# Designing a minibinder for an Activator of Hsp90 ATPase homologue 1/2-like C-terminal domain-containing protein

Target sequence: MNTADFTTTILVSQSPEEVFNAVTNVRGWWSEEIEGNTAAQNDQFDYHYEDVHRCKIELIEVIPNQKVVWLVKENYFNFTEDKTEWTGTKPTFEITAKDGKTELRFTHFGLTSEYECFEICRGAWTNYIQNSLKKLIETGKGEPNATGKPQTENEKRLSKS

Starting binder: QRREELERKAREYLRMIEELEREKAAAEAMFEAMLQRLAAQGGSASAEAEAELEWESNRVGNGFFLKIMVLKAKRRRVLRKL

All structures and binding changes here are computed predictions, not measurements.

## K81R

How does K81R affect binding? Predicted binding is about unchanged. Binder K81, on helix 2, forms a salt bridge with target E81, while arginine finds no lasting partner, so that bridge seems dispensable. The starting binder remains the template, the design on which each new mutant is built.

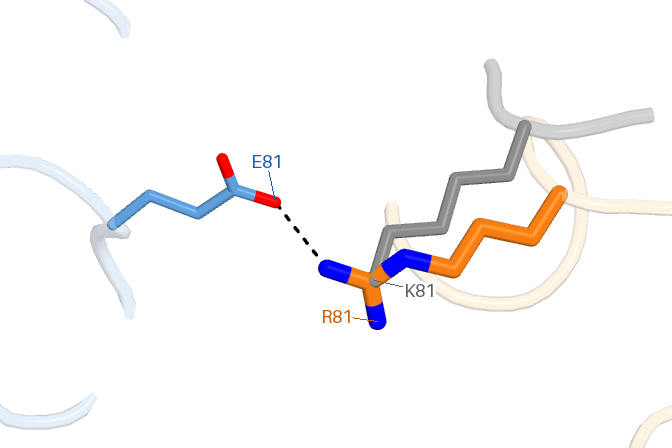
Binder swap K81R near target E81, with the old side chain gray, the new one orange and target residues blue. Only one of the repeated predictions is pictured each time, with dashes for its possible hydrogen bonds; the discussion ignores those that don't recur across predictions.

## L66N

Is L66N deleterious? Yes, it is predicted to be. Binder L66 rests against target Y49, and with asparagine the binder cannot be reliably placed on the target. A polar amide is probably a poor substitute for leucine against this aromatic ring. The template stays.

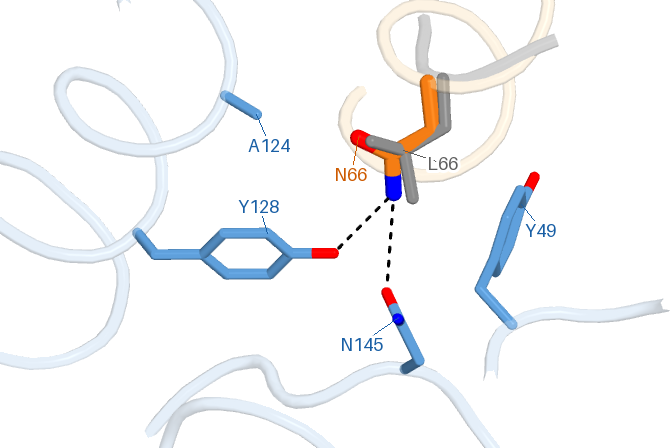
L66N with target Y49, A124, Y128 and N145.

## E52W/M69Y

If we introduce E52W/M69Y, does binding go down? Yes, modelled binding drops. Binder E52 pairs with target K141, and binder M69 lies against target I120, G123 and A124. The mutant has no dependable pose. Either the lost charge or the added bulk could be responsible, and neither swap is kept.

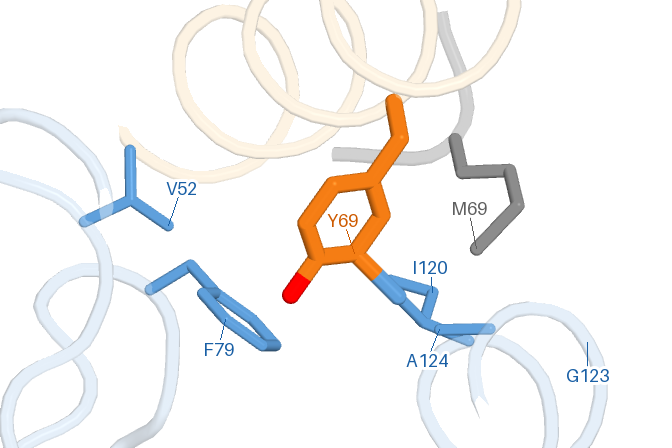
M69Y with target V52, F79, I120, G123 and A124.

## K67R/A73H

Would K67R/A73H make the binder better? Probably, yes: predicted binding improves. Binder A73 touches only target F79. Histidine keeps that contact, reaches target E116 and I120, and hydrogen-bonds to E116 and the F79 backbone. Binder K67 has a salt bridge to target E50 and touches E155, whereas arginine only grazes Y49 and E50.

Nearby, binder L66 gains target A124 and binder V70 gains target F79, while binder F65 loses target G123. Histidine looks the likelier contributor, but the swaps are not tested separately. This mutant becomes the template.

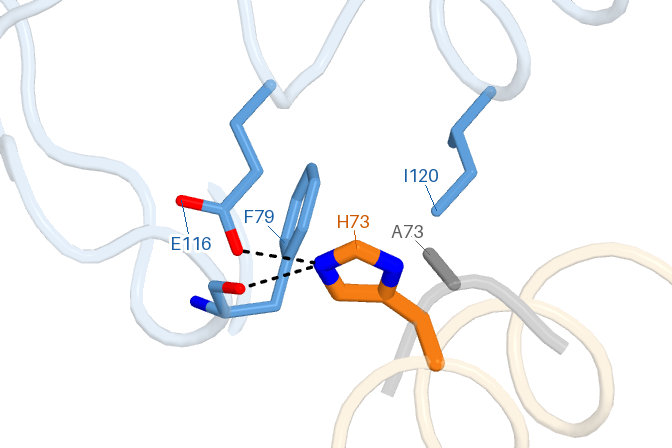
A73H with target F79, E116 and I120.

## N58E/V70D

Is N58E/V70D a gain or a loss? Seemingly a large loss in predicted binding. Binder N58 hydrogen-bonds to target E143, and binder V70 sits against target F79. The mutant yields no trustworthy pose. Glutamate may repel E143, and aspartate may be costly to bury beside a phenyl ring. Both swaps are dropped.

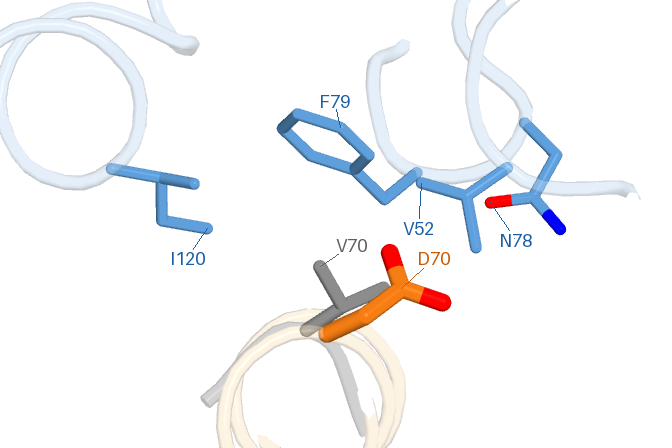
V70D, laid onto the earlier design's pose, with target V52, N78, F79 and I120.

## V70L/H73L

What does V70L/H73L do to affinity? Predicted affinity falls sharply. Binder V70 and H73 both meet target F79, and with leucines there the placement becomes uncertain. Leucine cannot make histidine's side-chain hydrogen bonds and may crowd position 70, though the two effects cannot be separated. The template stays.

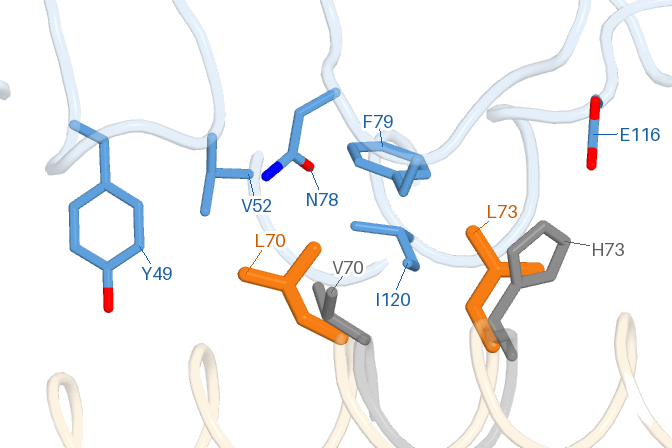
V70L/H73L with target Y49, V52, N78, F79, E116 and I120.

## H73V/R77I

How does binding fare with H73V/R77I? It is predicted to be badly impaired. Binder H73 hydrogen-bonds to target F79 and E116, and binder R77 forms salt bridges with target E81 and E116. No convincing pose remains. Together, these nonpolar swaps probably leave the acidic patch without partners, and neither is kept.

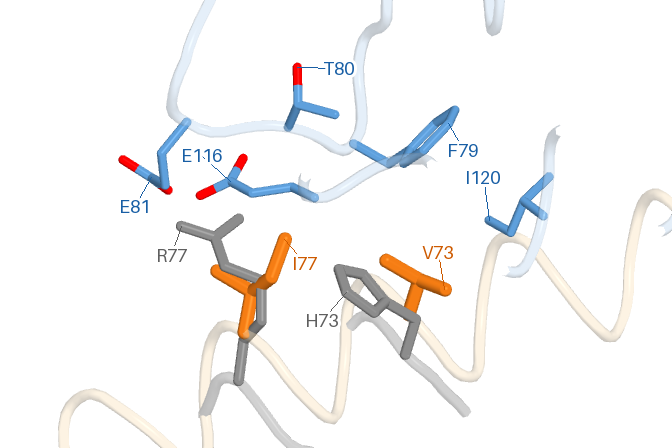
H73V/R77I with target F79, T80, E81, E116 and I120.

## L66A

Is L66A deleterious? Yes, severely so in the prediction. In the template, binder L66 nestles against target Y49 and A124, and with alanine the binder has no well-defined position. Taken with L66N, this suggests that the site needs both leucine's size and its nonpolar surface. Leucine stays.

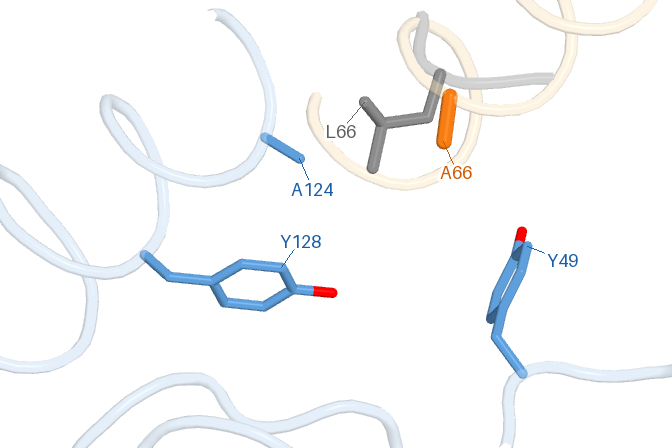
L66A with target Y49, A124 and Y128.

## R59H

If we introduce R59H, does binding go down? Yes, computed binding drops steeply. Binder R59 forms a salt bridge with target E32, lies along E143 and A146, and hydrogen-bonds to the P144 backbone. Histidine keeps the P144 bond and touches N145 and A146, but loses E32 and E143. The binder shifts, and its N58 loses the hydrogen bond to target E143. Arginine's reach and charge appear to matter, so it stays.

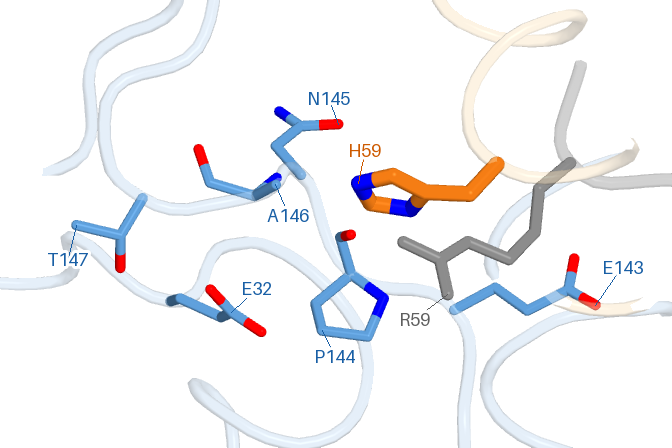
R59H with target E32, E143, P144, N145, A146 and T147.

## M69F

Would M69F make the binder better? Probably not; modelled binding looks worse. Binder M69 only brushes target I120 in the template. Phenylalanine makes fuller contact, but binder L66 loses target A124. A rigid ring may fit less well than flexible methionine, which is retained.

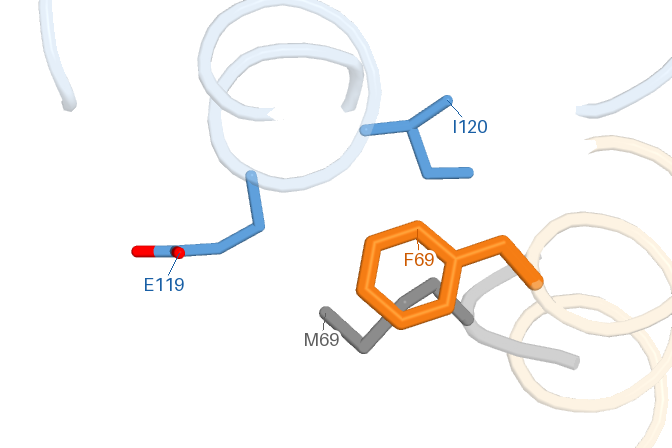
M69F with target E119 and I120.

## K74Y

Is K74Y a gain or a loss? Apparently a heavy loss in computed binding. Binder K74 lies against target N78 and F79, and the tyrosine mutant cannot be placed with confidence. This loop may suit a slender, flexible side chain better than a broad ring. The template stays.

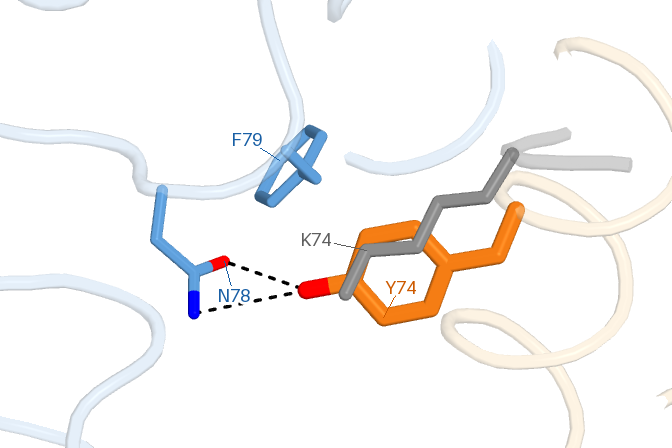
K74Y with target N78 and F79.

## H73Y

What does H73Y do to affinity? Expected affinity decreases greatly. Tyrosine touches target F79, E116 and I120, as histidine does, but loses the hydrogen bonds to F79 and E116. New contacts from binder helix 1, E19 with target N154 and E23 with target T152, do not compensate. This lone swap suggests that histidine's compact shape and polar ring matter here, and H73 stays.

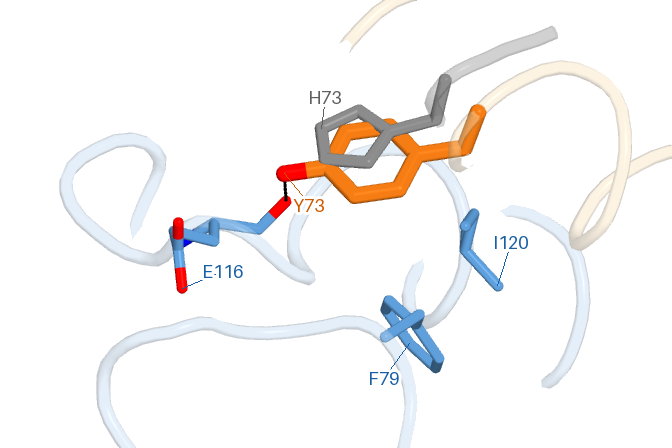
H73Y with target F79, E116 and I120.

## F65W

How does binding fare with F65W? It is predicted to improve. Binder F65 has no persistent contact in the template, while tryptophan reaches target G123. Glycine has no side chain, so it plausibly leaves room on the target helix for the larger ring. Binder M16 also gains target L158, although binder L66 loses target A124. This mutant becomes the template.

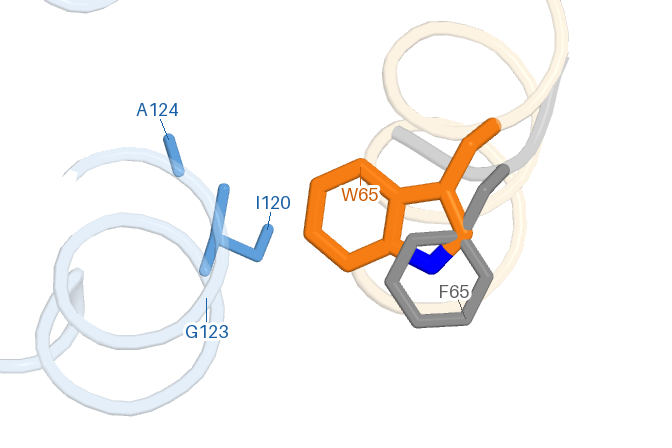
F65W with target I120, G123 and A124.

## A26E

Is A26E deleterious? No, it is predicted to be about neutral. Neither alanine nor glutamate at this position on binder helix 1 engages the target, which probably explains the indifference. The swap is not kept.

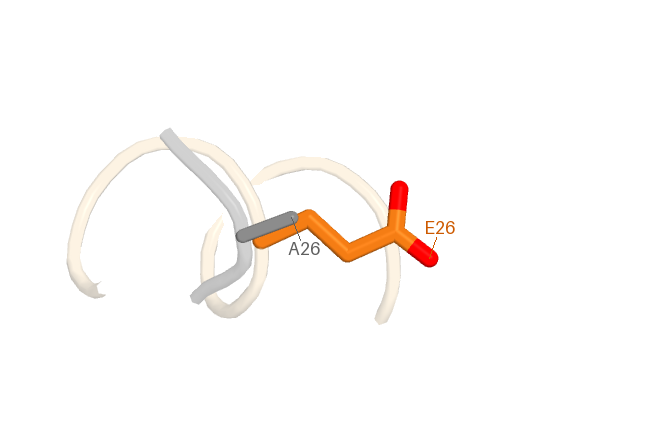
A26E, with no target residue close enough to draw.

## G63N

If we introduce G63N, does binding go down? No, modelled binding goes up. Binder G63 scarcely meets target Y49, whereas asparagine hydrogen-bonds to it, with a backbone bond as well. Binder N62 also gains hydrogen bonds to target N127 and Y128, and binder V70 gains contact with target V52. The added amide seems to help seat this stretch of helix. This mutant becomes the template.

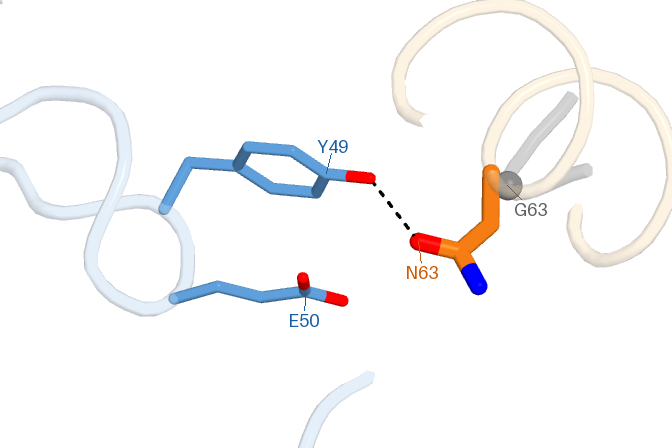
G63N with target Y49 and E50.

## A26E/E56Q

Would A26E/E56Q make the binder better? Probably not; predicted binding looks much the same. Binder positions 26 and 56 make no sustained target contact before or after, so these charge changes seem to matter little. The template stays.

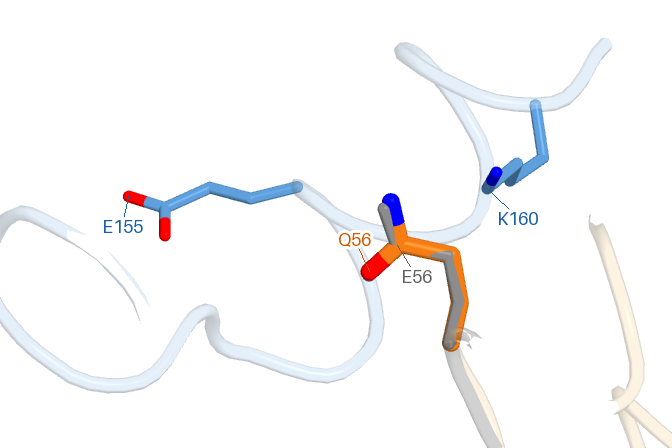
E56Q with target E155 and K160.

## What this target wants

The best design carries G63N/F65W/K67R/A73H. It is predicted to bind far better than the starting binder, through a confidently modelled interface.

Final binder: QRREELERKAREYLRMIEELEREKAAAEAMFEAMLQRLAAQGGSASAEAEAELEWESNRVGNNFWLRIMVLKHKRRRVLRKL

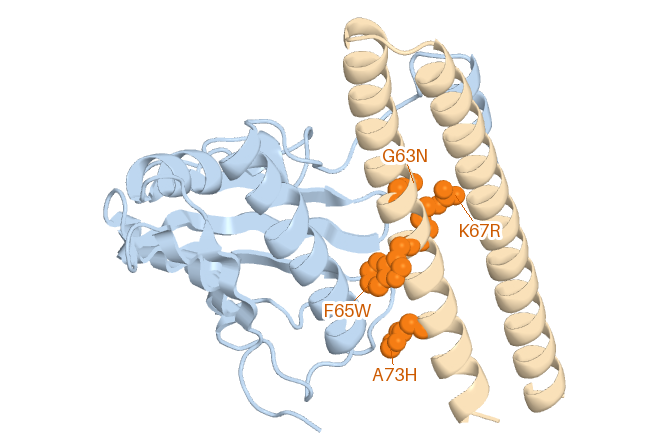
The final complex, with the target pale blue, the binder pale orange and side chains that differ from the start as orange spheres.

The predictions favor an interface carried by binder helix 2, with a nonpolar middle: tryptophan at 65 over target G123, leucine at 66 on Y49, methionine at 69 on I120, and valine at 70 against V52 and F79.

Around this core they favor well-placed polar groups. Binder N62 bonds to target N127 and Y128, and binder N63 to target Y49. At one end, binder W55, N58 and R59 hold the target's K141–A146 loop, with R59 also pairing with E32. At the other, binder H73 bonds to target F79 and E116, binder K74 lies along target N78 and F79, and binder R77 pairs with target E81 and E116.

The predictions argue against a smaller or polar side chain at binder position 66, histidine at 59, phenylalanine at 69, and tyrosine at 73 or 74. Paired swaps also caution against acids at 58 and 70, and against making 73 and 77 nonpolar. The swaps tried at 26, 56 and 81 make little predicted difference.